Interviewer: What is the target?

Designer: DNA polymerase V from Pantoea, possibly just one domain. The modelled site spans helices, strands and loops, including the C-terminal tail.

Interviewer: Here is the target sequence: MLRECEKEVAFRNAIRRDAKGRCTVMTVDFVQELAKLNWHFTLKEANRWVEIYICTFRDVSTKEGEERTFQVFSPSGSV

And the starting antibody Fv: VH: EVQLVQSGAEVKKPGESLKISCKASGYNLTGILIGWVRQMPGKGLEWMGIINLDYSYTRYSPSFQGQVTISADKSISTAYLQWSSLKASDTAMYYCARSNKKEEDSDYWGQGTLVTVSS VL: DIQMTQSPSSLSASVGDRVTITCQASQDVLGTYNWYQQKPGKAPKLLIYDADELQTGVPSRFSGSGSGTDFTLTISSLQPEDIATYYCQQVTVLNTATFGQGTKVEIK

Backbone model:
């Protein structure tokens, strides 16, 4: 498995569903899944990775800080 | 308000190169994601790929990987779709569509660029 | 590879009829499903996102439902302006999308 694919696997493994069934990822869970695959990210590094490489989730956090909550969103037409 | 304006229609011969554009304008042009959709004459919609303009990160449909190049110039909020060597089968309408990771419930599409490739 | 199969490929119905279009994915993947309307010569327009959420400005006669691999768009009372081709779309959590082949809707 390519090393980049491991980070995508970790992201997928961090997905939880909310009460409406929407896919949600918390940064703390993503960091834990990365660590299982020997990727030792800080919260800041994990958040930046999501910002760059994940086009289908947006930050829905209600508090400041590096412990973010991302939720799947439906971008206009073309994602 | 955001608008997407695509470059004009193109008539090309097989083997020629082509680069078409999609310019986002309006407010708040950060966080923009641009996708490209092909529609061959009389056919359905086909998702080609997406670019995150802020980071120039791209993802392609497996069907289009290696067939086209998606790129951007974020200084002018513009995404590009380009071919190094056009084929007759590239004849289609090409749409761009926009989303923004910082906005909810947006549905913005360009007007389409008709590309005709014939001898 | 994800394939999306819409049914029917075309239909003809009367004004006021209930119209149902189905979409089936070849695999259940994490992600979401959308529905689009496209009129000739126009760009597609989002109707339904996240399987069952109505896009702002879309008439309430449109609704979406489904889970897993089977998804449905319903027009509760077909109107003349609903003549169009309708597409389902699956969007994966890892930035890829796939459209169904489309369903042409006509008025008798």

Designer: All structures and binding outcomes here are computer predictions, not measurements. Numbering is sequential along each chain. Antibody residues carry VH or VL; all others are the target's.

Interviewer: With the start as our reference, what is VH Y55W + VL T96N likely to do to binding?

Designer: Likely nothing, so the reference stays. VH Tyr55 hydrogen-bonds to Glu51 and packs against it and Ile52. Tryptophan gives up Glu51 but lies against Arg48 and Ile52, perhaps an even trade. VL position 96 loses only a glancing touch on Val79.

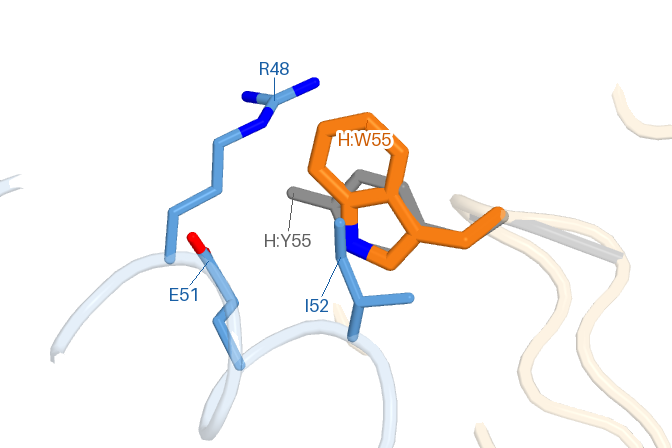
VH Y55W near Arg48, Glu51 and Ile52, with the old side chain gray, the new one orange and target residues blue. These views use one predicted model apiece and draw its polar contacts as dashes; the text goes by what most predictions agree on, which may be fewer bonds.

Interviewer: Should I prioritize VH Y55D + VH E103G?

Designer: No, predicted binding falls sharply, and the variant cannot be placed reliably. VH Glu103 only grazes Arg58 and Phe73 in the reference. Replacing the VH Tyr55 ring with an acid near Glu51 could cause repulsion, though glycine may also loosen CDR-H3.

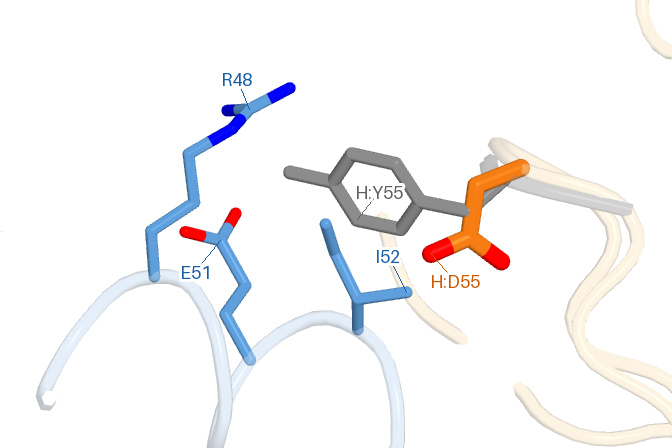
VH Y55D laid onto the earlier pose, with Arg48, Glu51 and Ile52.

Interviewer: Can I order VH K102Y + VL L94M without worrying about losing binding?

Designer: Yes, binding is predicted to improve, and this becomes the reference. Flexible VL Met94 keeps leucine's contact with Glu8 and also reaches Ile54. VH Tyr102 brushes Glu51, where lysine had no stable contact. Either edit could be responsible.

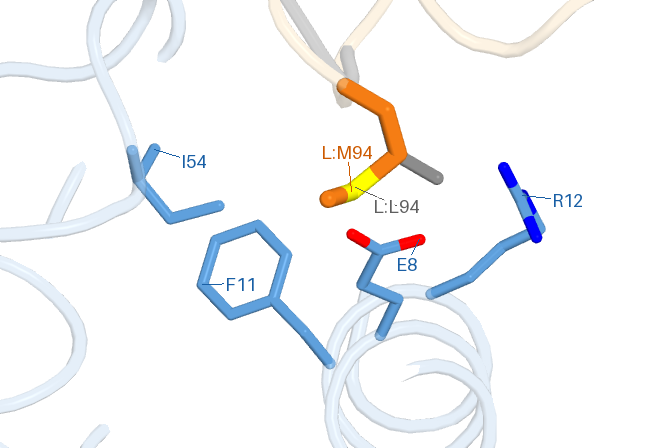
VL L94M with Glu8, Phe11, Arg12 and Ile54.

Interviewer: What should I expect from VH S106T?

Designer: It is predicted to enhance binding, so it is carried forward. Serine skims Pro75 and Ser76, while threonine holds no lasting contact here. VH Lys101 regains a backbone bond to Val50 that the previous variant lost, so the branched side chain may help indirectly by shaping CDR-H3.

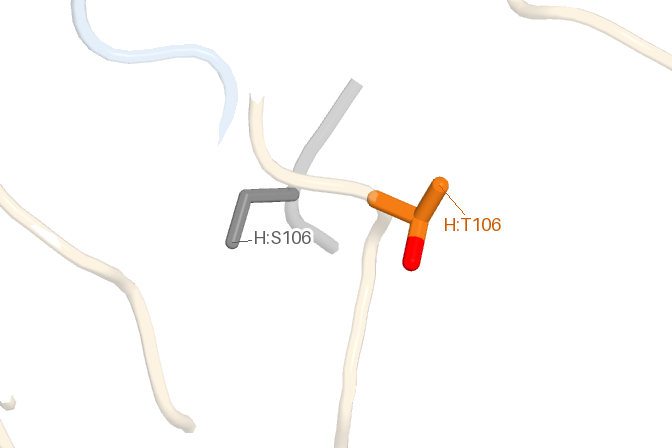
VH S106T, with no target residue close enough to draw.

Interviewer: Does VH R98P + VL N34G deserve priority?

Designer: No, predicted binding falls. VH Pro98 keeps arginine's backbone bond to Ser76 and adds Ser78. But VL Gly34 has no amide side chain to bond with Ser74's backbone, and VH Tyr55 lets go of Glu51. Those losses may outweigh the gains.

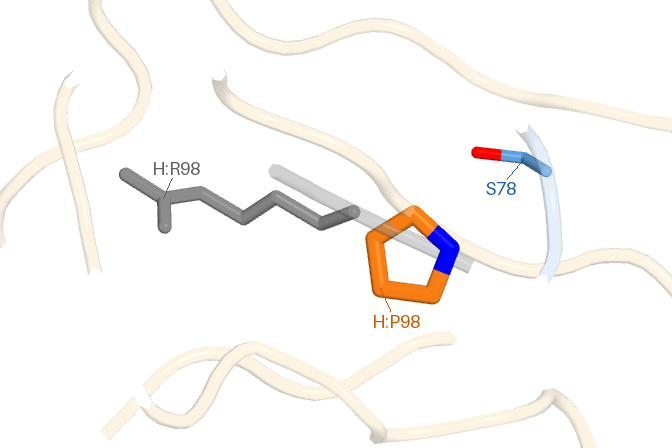
VH R98P with Ser78.

Interviewer: Is VH I50T + VL Q89Y safe to order?

Designer: No, binding is expected to drop steeply. VH Ile50 packs against Ser78 and Val79, whereas the smaller, polar threonine hardly reaches Val79. VL position 89 goes from grazing Ser76 and Gly77 to bonding with the backbone of Ser78 and Val79. Lost hydrophobic packing or crowding by tyrosine could explain the drop.

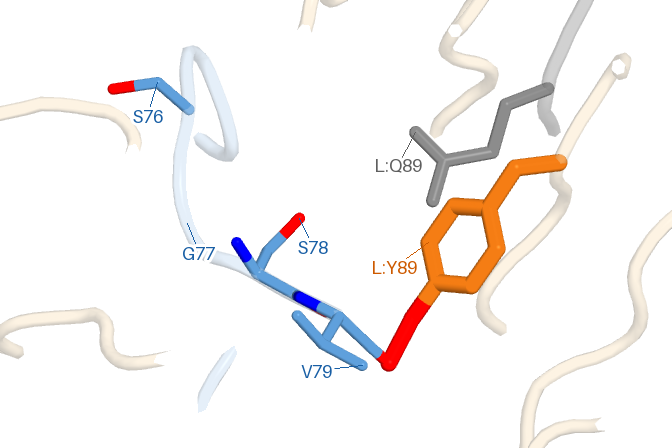
VL Q89Y with Ser76, Gly77, Ser78 and Val79.

Interviewer: How is VH G35L + VH R59L likely to affect binding?

Designer: It is predicted to weaken it greatly. VH Leu59 cannot keep arginine's salt bridge to Glu8, and VH Leu35 adds bulk where glycine sits beside Ser78. The pose shifts and VH Trp47 loses its bond to Ser78, suggesting the tail has little spare room.

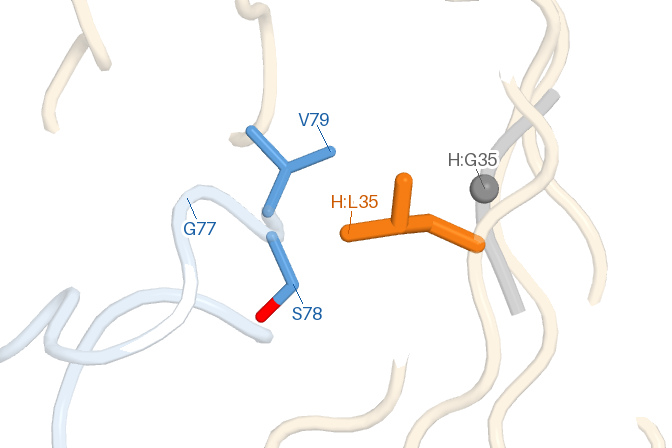
VH G35L with Gly77, Ser78 and Val79.

Interviewer: Should VH L33I + VL V29G be high on my list?

Designer: Yes, predicted binding rises, making this the reference. VH Ile33 packs on Cys55 as leucine did, and its backbone now bonds to Ser78, as does that of VH Gly35. VL position 29 has no stable contact either way, but VL Asp28 gains a salt bridge to Arg17, and VL Asp52 to Lys20. Both edits may work by adjusting loop shape.

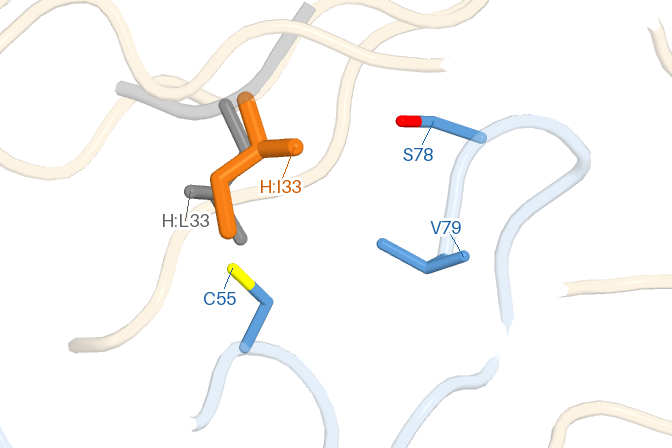
VH L33I with Cys55, Ser78 and Val79.

Interviewer: Can I order VH G35P + VL V93I without risking binding?

Designer: No, expect a large loss. VH Pro35 rests against Ser78 but lacks a backbone NH, which may be why glycine's bond there disappears. VL Ile93 retains valine's packing on Ile15 and Phe57, but loses Phe11, Arg12 and the backbone bond to Thr56.

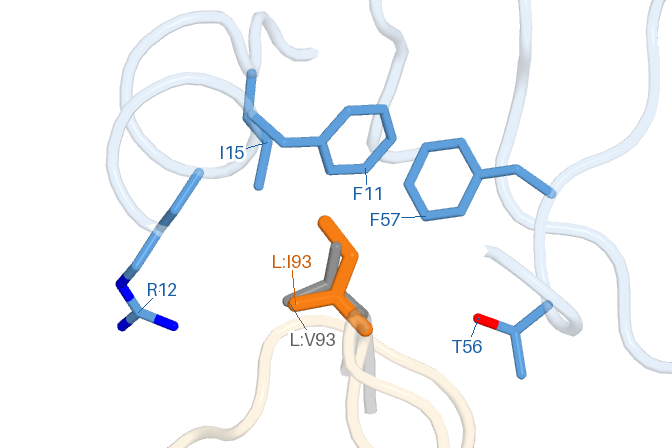
VL V93I with Phe11, Arg12, Ile15, Thr56 and Phe57.

Interviewer: What is VL Y49V likely to do?

Designer: It is expected to diminish binding. This framework tyrosine lies against Phe73 and Pro75, both good partners for an aromatic ring. Valine only brushes Ser74. CDR-H3 also loses bonds to Arg58 and Pro75, so the ring may support that loop too.

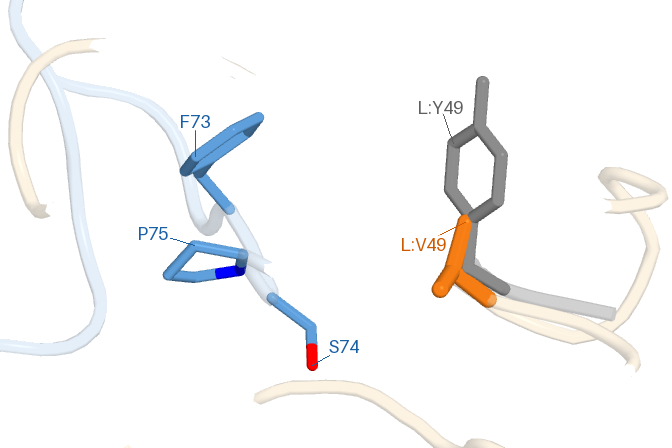
VL Y49V with Phe73, Ser74 and Pro75.

Interviewer: Should I favor VH R98Y + VL N95F?

Designer: No, predicted binding falls a long way. VL Asn95 hydrogen-bonds to the backbone of Tyr53 and Cys55. Phenylalanine cannot, and packs against Cys55, Thr56 and the tail instead. VH Tyr98 loses arginine's backbone bond to Ser76, and the pose moves. Added packing apparently does not replace those polar anchors.

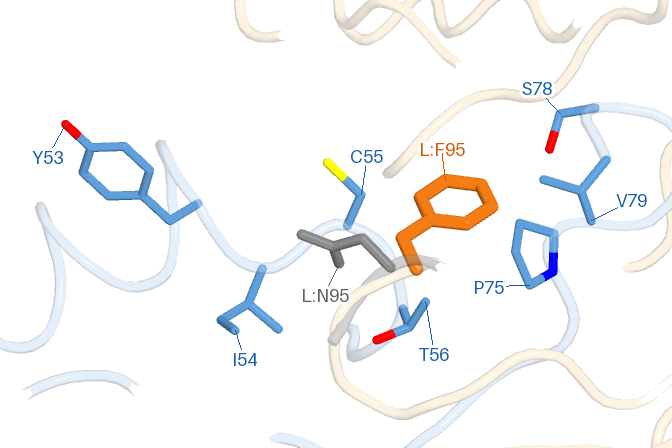
VL N95F with Tyr53, Ile54, Cys55, Thr56, Pro75, Ser78 and Val79.

Interviewer: Could I safely order VH E104K + VL L30Y?

Designer: Yes, binding is predicted to hold steady, and the reference stays. VH position 104 packs on Phe73 with either charge, presumably through its carbon chain. VL Tyr30 keeps leucine's contact with Ile15 and adds Arg12, while VL Val93 loses its bond to Thr56.

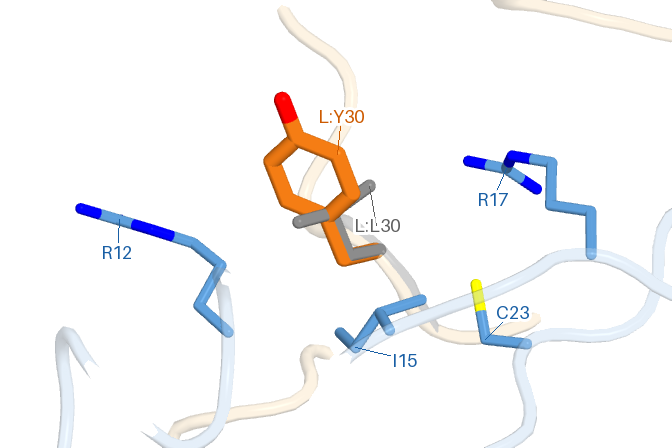
VL L30Y with Arg12, Ile15, Arg17 and Cys23.

Interviewer: What is the likely effect of VH K101Q?

Designer: It is predicted to reduce binding sharply. VH Lys101 bonds to the backbone of Val50, Glu51 and Ile54 at a helix end, while its own backbone bonds to Arg58. Glutamine keeps only Glu51 and Ile54. Exposed carbonyls there probably favor lysine's positive charge over a neutral amide.

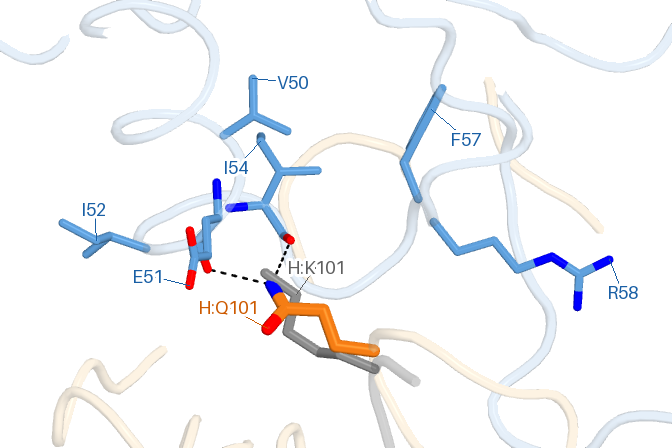
VH K101Q with Val50, Glu51, Ile52, Ile54, Phe57 and Arg58.

Interviewer: Is VH N100D + VL D28Q worth prioritizing?

Designer: No, predicted binding drops heavily. Neutral VL Gln28 loses aspartate's salt bridge to Arg17. VH Asp100 merely grazes Phe73, without asparagine's backbone bond to Arg58, and VH Lys101 loses Arg58 too. Either change could be the cause.

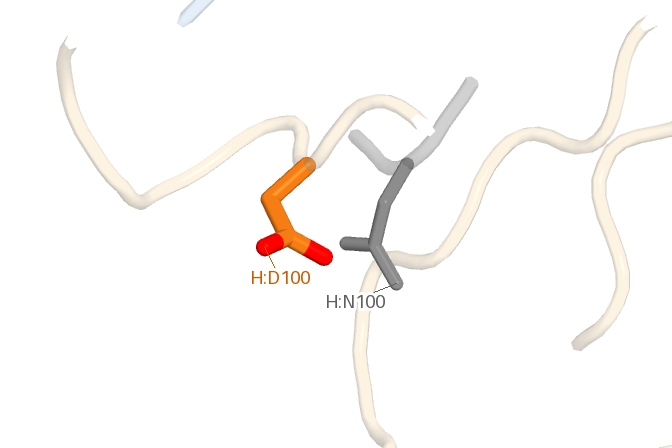
VH N100D, with no target residue near enough to show.

Interviewer: Can I order VH A97T + VH E104V and count on keeping binding?

Designer: No, it is expected to drop substantially. VH Ala97 fits against Gly77 and Ser78. Threonine bonds to Ser78's backbone, but VH Ile33, Gly35 and Ile50 all lose that residue, which suggests crowding. VH Val104 also gives up glutamate's packing on Phe73.

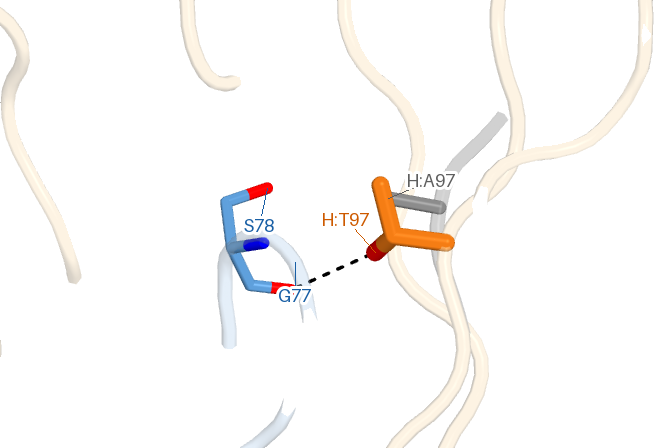
VH A97T with Gly77 and Ser78.

Interviewer: Which design comes out best?

Designer: The one carrying VH L33I + K102Y + S106T and VL V29G + L94M, predicted with a confident interface to bind far better than the start.

Its sequence is: VH: EVQLVQSGAEVKKPGESLKISCKASGYNLTGIIIGWVRQMPGKGLEWMGIINLDYSYTRYSPSFQGQVTISADKSISTAYLQWSSLKASDTAMYYCARSNKYEEDTDYWGQGTLVTVSS VL: DIQMTQSPSSLSASVGDRVTITCQASQDGLGTYNWYQQKPGKAPKLLIYDADELQTGVPSRFSGSGSGTDFTLTISSLQPEDIATYYCQQVTVMNTATFGQGTKVEIK

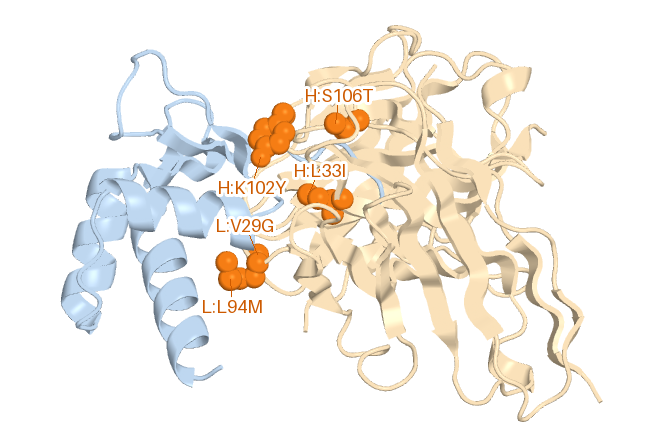
The final complex, with the target pale blue, the binder pale orange and side chains that differ from the start as orange spheres.

Interviewer: So what does this target want from a binder?

Designer: The predictions favor a close fit around the tail, with small VH Gly35 and Ala97, hydrophobic VH Ile33 and Ile50, and aromatic VL Tyr49 against Phe73 and Pro75. They favor positive VH Lys101 at the helix end, an aromatic at VH position 55 beside Ile52, and threonine at VH position 106.

The modelled interface also relies on VL Asn34 and Asn95 bonding to target backbone, compact VL Val93 near Ile15 and Phe57, and salt bridges from VH Arg59 to Glu8 and VL Asp28 to Arg17. Much of that evidence comes from paired edits, so individual roles are inferred.

The predictions argue against bulk or proline at VH position 35, an acid at VH position 55, neutralizing VH Lys101, shrinking VL Tyr49, and trading hydrogen bonds to the target's backbone for larger side chains.